# Reshaping a nanobody against the VdcA GGDEF domain

The starting design is a 122-residue nanobody modelled against the GGDEF domain of VdcA, a diguanylate cyclase from Vibrio cholerae serotype O1. All structures and outcomes here are computed predictions, not laboratory measurements.

Target: QQVSLIMLDIDHFKALNDNYGHLFGDQIIRAIAKRLQSLCRDGVTAYRYGGEEFALIAPHKSLRIARQFAESVRRSIEKLTVKDRRSGQSVGSITASFGVVEKIEGDSLESLIGRADGLLYEAKNLGRNRVMPL

Starting nanobody: DVQLVESGGGLVQPGGSLRLSCAASGFTSSLSRMGWFRQAPGKEREFIGAIRPSFSYAFYAVSVKGRFTISRDNSKNTLYLQMNSLRPEDTAVYYCAAEGPRGTGADNWSYWGQGTLVTVSS

A model of the two together, with the target as the first chain:
Amino acid sequence: QQVSLIMLDIDHFKALNDNYGHLFGDQIIRAIAKRLQSLCRDGVTAYRYGGEEFALIAPHKSLRIARQFAESVRRSIEKLTVKDRRSGQSVGSITASFGVVEKIEGDSLESLIGRADGLLYEAKNLGRNRVMPL
Amino acid sequence: DVQLVESGGGLVQPGGSLRLSCAASGFTSSLSRMGWFRQAPGKEREFIGAIRPSFSYAFYAVSVKGRFTISRDNSKNTLYLQMNSLRPEDTAVYYCAAEGPRGTGADNWSYWGQGTLVTVSS
């Protein structure tokens, strides 16, 4: 069964919480969750995997197609405008980093997630706001 | 209070093996992702690999793939680093680390052990 997994993290989320407070961080999480819901189609489902981590499960999608979708999600998140409620100012671009994998024979759920974690870490190490692999 | 305590460091000959342990305490029932880092004299801290709570699968930096294995005993809240085929360039202080609670930032390795020295020398 062909399936791809996209894992993503909000970039610099700790700094956002530290600078603007945890209520603002919660606002960011809700905005991204809403955006992911609006972008998912063709059987793709979005999950909040934890705090600032989300997972997209893309059945019947190759690595190439899932990566293209992740890139469209990345661009959509980059365009979000979120206002700091206390100051009334827009905070600037919120970005996310992405790791994309296609299930291969022998993958368990854990190994699939772990391989995506490695790619997500690589995206962060290369400068964030990007999808891995290239 | 979260505490991470490394043990198992020491002197080992090139080609040898060493197993490091990291005992974790003070976490609630929600476990954070844990990992290993190392820092050689005069160099920046280097990521080795990490593992999610309750997973048996870890991910690794390219520099150590195939030689190092991370495992976890969730019943004892203990993280392990098995190092094989050790080389002089593996000489470093090895640190156990844990991410902060979910919702505080994925880039946030908030908890650190004090480190354990591994020396690979004839």

Numbering is sequential along each chain, with no antibody scheme, and residues belong to the nanobody unless marked as the target's.

R33 in CDR1 and R52 in CDR2 form salt bridges with target E53 and D117. CDR2 residues F55, Y57 and F59, with framework F47, lie along the target helix from E110 to Y121. CDR3 reaches toward target K14, N17 and E52, while its D107 pairs with target K124. Each round modifies the best design so far, called the parent.

## Round 1: F55L+G103F+T104S

F55L+G103F+T104S ranks about level with the parent, which stays. L55 keeps the contact with target E110 and I113. F103 trades a backbone hydrogen bond to target N17 for packing against target F13, K14 and N17. The S104 backbone bonds to target E52, but A106 loses its own bond there, so gains and losses may cancel.

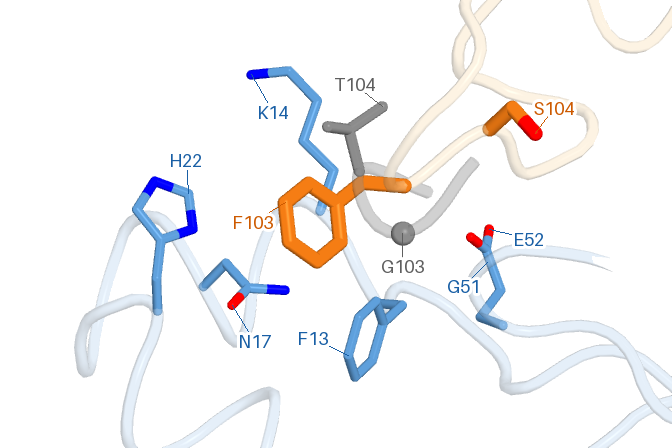
G103F and T104S near target F13, K14, N17 and E52, with old side chains gray, new ones orange and target residues blue. Only one of the repeated predictions is pictured each time, with dashes for its possible hydrogen bonds; the discussion ignores those that don't recur across predictions.

## Round 2: F55G+R102F+G103D+D107G

F55G+R102F+G103D+D107G ranks far lower and is discarded. The variant cannot be placed reliably, so there are no new contacts to interpret. Plausibly, it suffers from giving up F55's helix packing and the salt bridges from R102 and D107 to target E53 and K124.

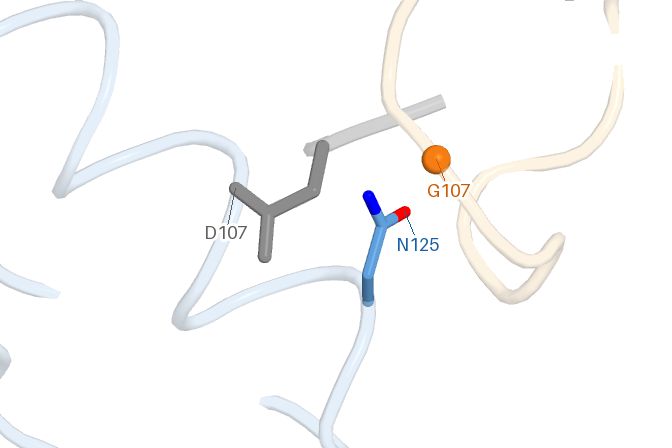
D107G near target N125, with the old binder laid onto the new pose.

## Round 3: F55L+G103F+T104S+A106L

F55L+G103F+T104S+A106L outperforms the parent in silico and replaces it. The pose shifts: L106 rests against target Y121, F103 also reaches target H22, and S104 hydrogen-bonds to target E53. Only A106L separates this variant from round 1, so it makes the difference in this background, probably by placing a larger nonpolar side chain against the tyrosine ring.

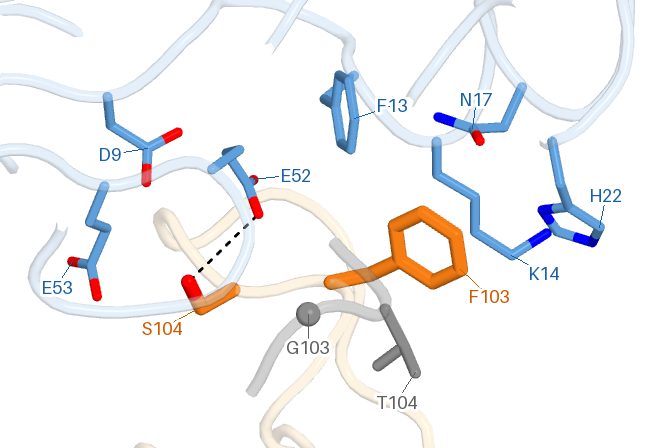
G103F and T104S near target F13, H22, E52 and E53, with the old binder laid onto the new pose.

## Round 4: P53T+E99I+R102E

P53T+E99I+R102E comes out far ahead in the prediction and becomes the parent. Positions 53 in CDR2 and 99 in CDR3 make no lasting target contact, before or after. Position 102 loses a salt bridge to target D26 and now only grazes target E52.

Hydrogen bonds appear elsewhere, from S56, S104 and L106 to target E110, G51 and D9, respectively. The loops may be settling better, but the substituted residues' own contacts do not explain the gain.

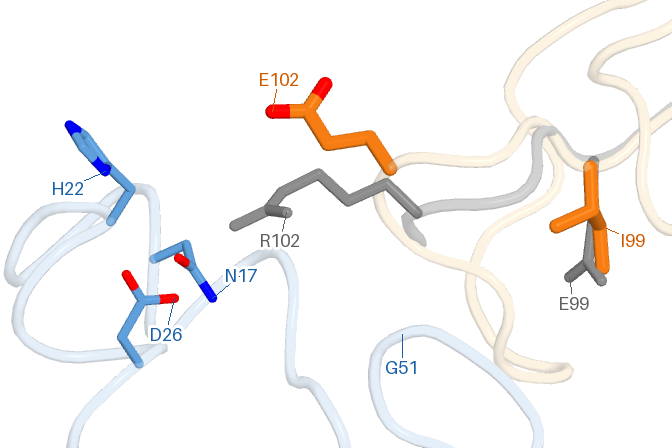
R102E and E99I, with target N17, H22, D26 and G51.

## Round 5: L55H+F103Q+S104Y

L55H+F103Q+S104Y is computed to be strongly unfavorable and is dropped. The more polar H55 loses target I113, and Q103 retains only target K14. Y104 lies against target G50, G51 and E53 but lacks serine's side-chain hydrogen bonds. Lost nonpolar packing and lost bonding may both contribute.

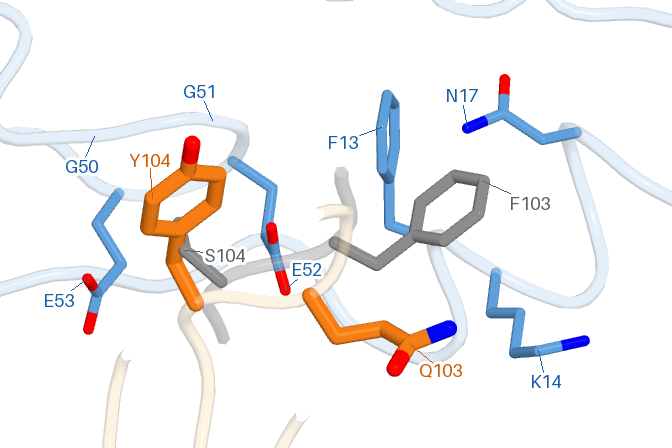
S104Y and F103Q near target F13, K14, G50, G51 and E53.

## Round 6: S32G+R33K+P101L

With S32G+R33K+P101L, the design ranks slightly higher and is carried forward. K33 keeps the salt bridge to target E53 but not D117. G32 has no stable target contact, and L101 merely brushes target G51. L106 gains packing against target K124, although no single substitution can be credited with the small advance.

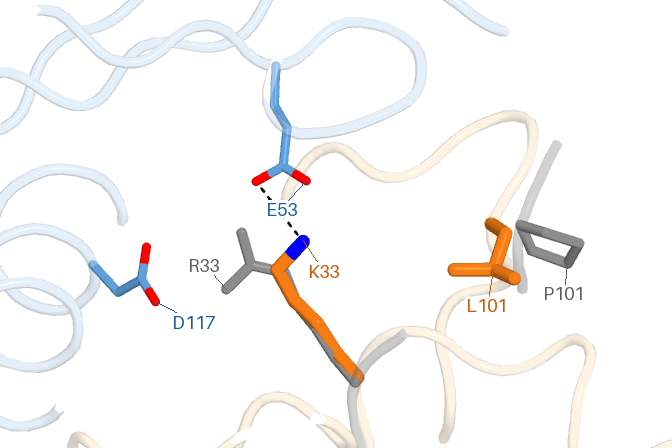
R33K and P101L, with target E53 and D117.

## Round 7: K33R+L55F+F103G+S110A

The prediction for K33R+L55F+F103G+S110A is essentially a tie, so the parent stays. G103 abandons the target patch of F13, K14, N17 and H22. In possible compensation, R33 regains target D117, R52 meets target I113, and S56 adds a hydrogen bond to target E110. F55 covers the same residues as leucine, and nanobody position 110 remains without a steady partner.

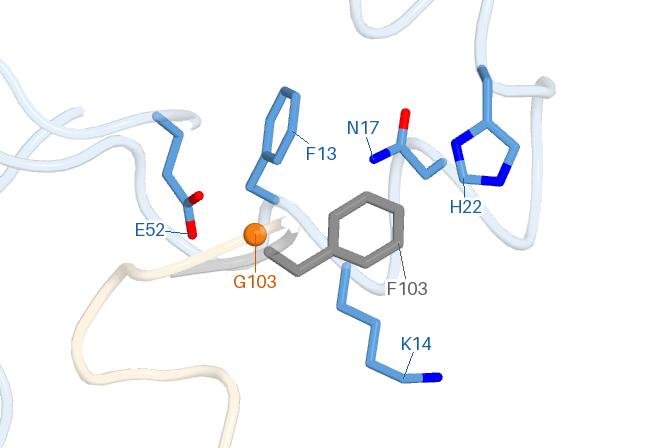
F103G beside target F13, K14, N17, H22 and E52.

## Round 8: E102R+F103G+S104T+L106A

E102R+F103G+S104T+L106A underperforms by a wide margin in silico and is not kept. R102 finds no steady partner, and G103 loses the ring's packing. T104 still bonds to target E53 but switches from target G51 to G50 and loses target E52. A106 falls short of target L120. Together, these changes probably loosen the fit of CDR3.

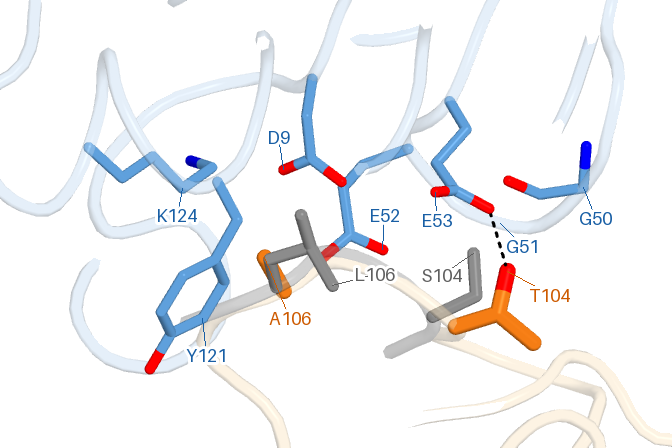
L106A and S104T near target D9, G50, E53, Y121 and K124.

## Round 9: G32S+E102R+S110A

G32S+E102R+S110A leaves the ranking about unchanged, and the parent stands. Positions 32 and 110 still lack steady contacts. R102 now touches and hydrogen-bonds to target H22, while F103 loses that histidine and L106 loses target K124. Since either charge is tolerated at 102 here, charge reversal alone seems an unlikely explanation for round 4.

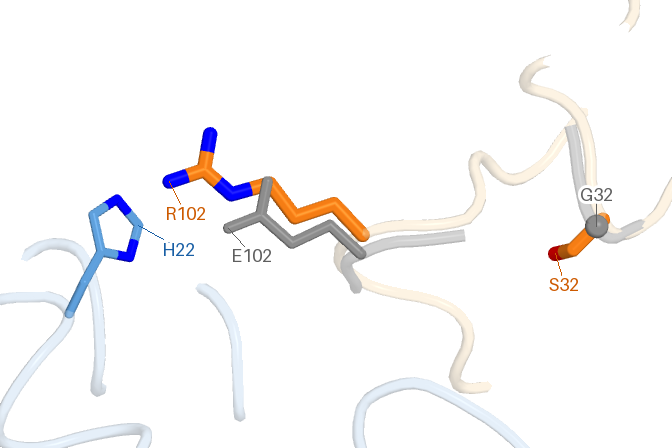
E102R and G32S, with target H22.

## Round 10: G32S+L55F+F103G+L106A

G32S+L55F+F103G+L106A comes out behind in the prediction and is set aside. Contacts at 32 and 55 are unchanged, but G103 leaves the patch around target F13, and A106 loses target L120. L55F and F103G are tolerated in round 7 and G32S in round 9, so L106A is the likeliest cause, though it is not isolated here.

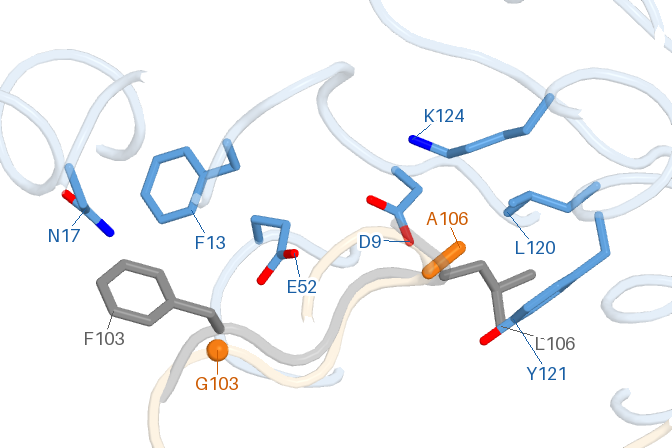
L106A and F103G near target F13, N17, L120, Y121 and K124.

## Round 11: S56R+F103A+N108A

S56R+F103A+N108A ranks lower, leaving the parent in place. R56 adds a salt bridge to target E110, but A103 keeps only target K14, and A108 loses asparagine's hydrogen bond to target E52. Charged groups must shed water to pair, so the new bridge may offer too little to cover the losses.

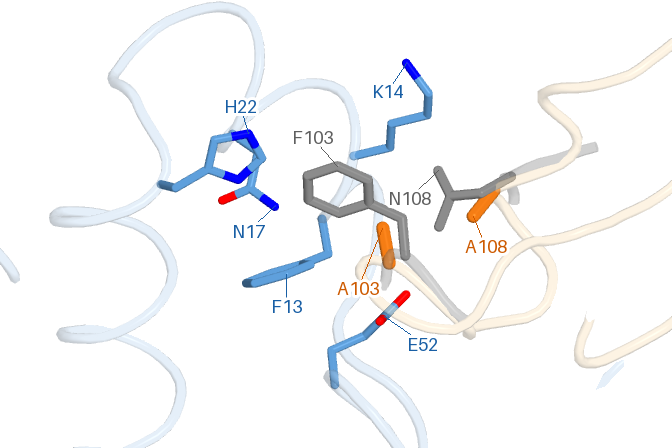
F103A and N108A beside target F13, K14, N17, H22 and E52.

## Round 12: S56N+S104Q+G105N

S56N+S104Q+G105N is computed to be highly unfavorable and is discarded. N56 preserves the backbone bond to target E110. N105 gains hydrogen bonds to target D9, I10 and K124, yet Q104 loses serine's bonds to target G51, E52 and E53, and the L106 backbone releases target D9. Larger side chains seem to disrupt this closely fitted stretch, even while making contacts of their own.

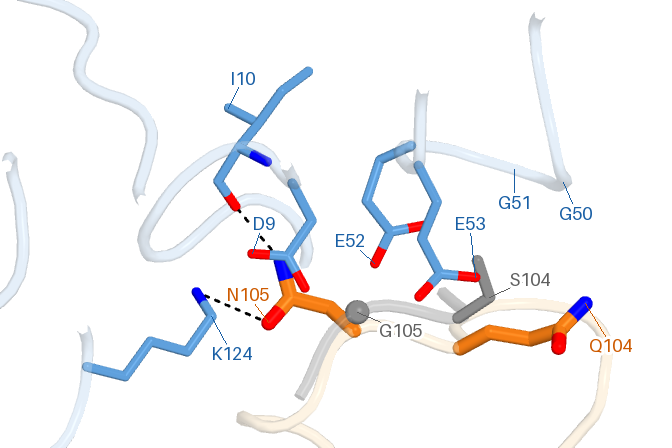
G105N and S104Q near target D9, I10, E52, E53 and K124.

## Round 13: K33R+L55F+F103G

K33R+L55F+F103G comes out roughly even with the parent, which is retained. As in round 7, F55 matches leucine's contacts, G103 gives up the ring's packing, and R33 recovers target D117. The agreement suggests that S110A matters little and that F103 is dispensable in this combination.

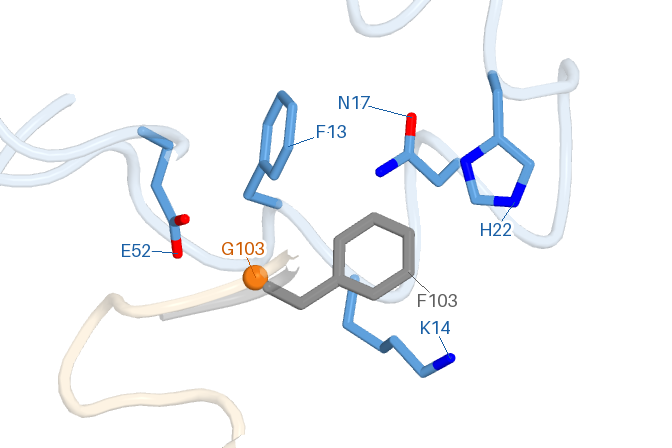
F103G with target F13, K14, N17, H22 and E52.

## Round 14: Y57F+E102G+F103D+L106A

Y57F+E102G+F103D+L106A falls far behind in the prediction and is not adopted. Lacking the hydroxyl, F57 loses target E110 and R115. G102 gains a backbone bond to target G51, but D103 has no stable contact and A106 loses target L120. The backbones of S104 and G105 also release target E52. Aspartate may be poorly suited near that acidic residue, though its effect cannot be separated from the lost packing.

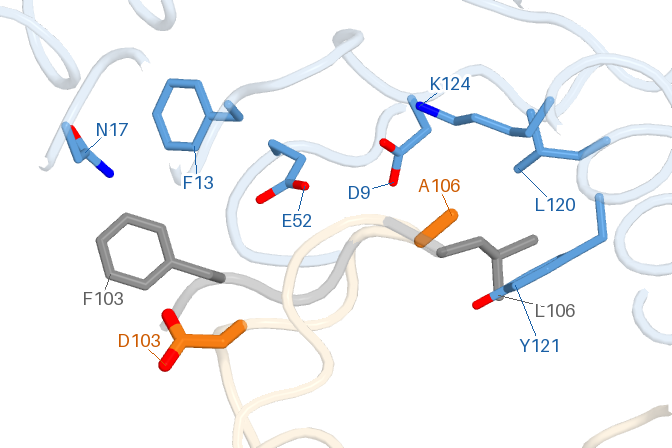
L106A and F103D near target F13, N17, E52, L120 and Y121.

## The best design and what the target favors

The round 6 design is the overall best and ranks far higher than the start, with a confidently predicted interface. It carries S32G+R33K+P53T+F55L+E99I+P101L+R102E+G103F+T104S+A106L.

Final nanobody: DVQLVESGGGLVQPGGSLRLSCAASGFTSSLGKMGWFRQAPGKEREFIGAIRTSLSYAFYAVSVKGRFTISRDNSKNTLYLQMNSLRPEDTAVYYCAAIGLEFSGLDNWSYWGQGTLVTVSS

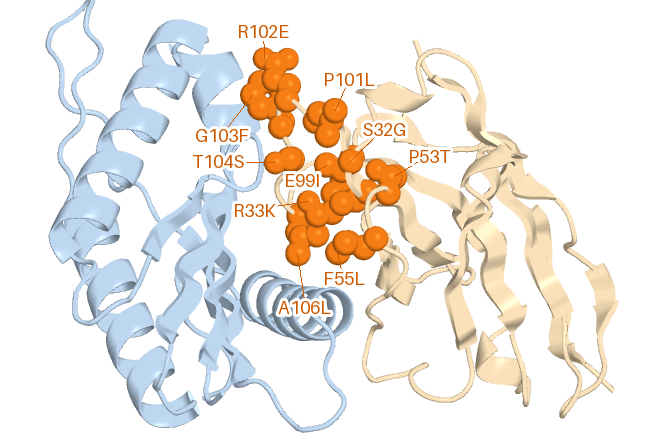
The final complex, with the target pale blue, the nanobody pale orange and side chains that differ from the start as orange spheres.

The predictions favor a CDR3 that combines small residues with well-placed nonpolar bulk. Leucine at 106 has the clearest support, lying against target L120, Y121 and K124. Serine at 104 and glycine at 105 suit the target's G51 to E53 stretch, while D107 pairs with target K124 and R128, and N108 bonds to target E52. Phenylalanine at 103 covers the patch around target F13, although glycine is tolerated alongside R33 and F55.

Outside CDR3, the favored designs keep positive side chains at 33 and 52 facing the target's acidic E53 and D117. Along the target helix, they use leucine or phenylalanine at 55 and aromatic rings at 47, 57 and 59, though positions 47, 52 and 59 are never varied.

Judging from combined substitutions, the predictions disfavor shrinking 106, enlarging 104 or 105, placing glutamine or aspartate at 103, and stripping the side chains from 55 and 107.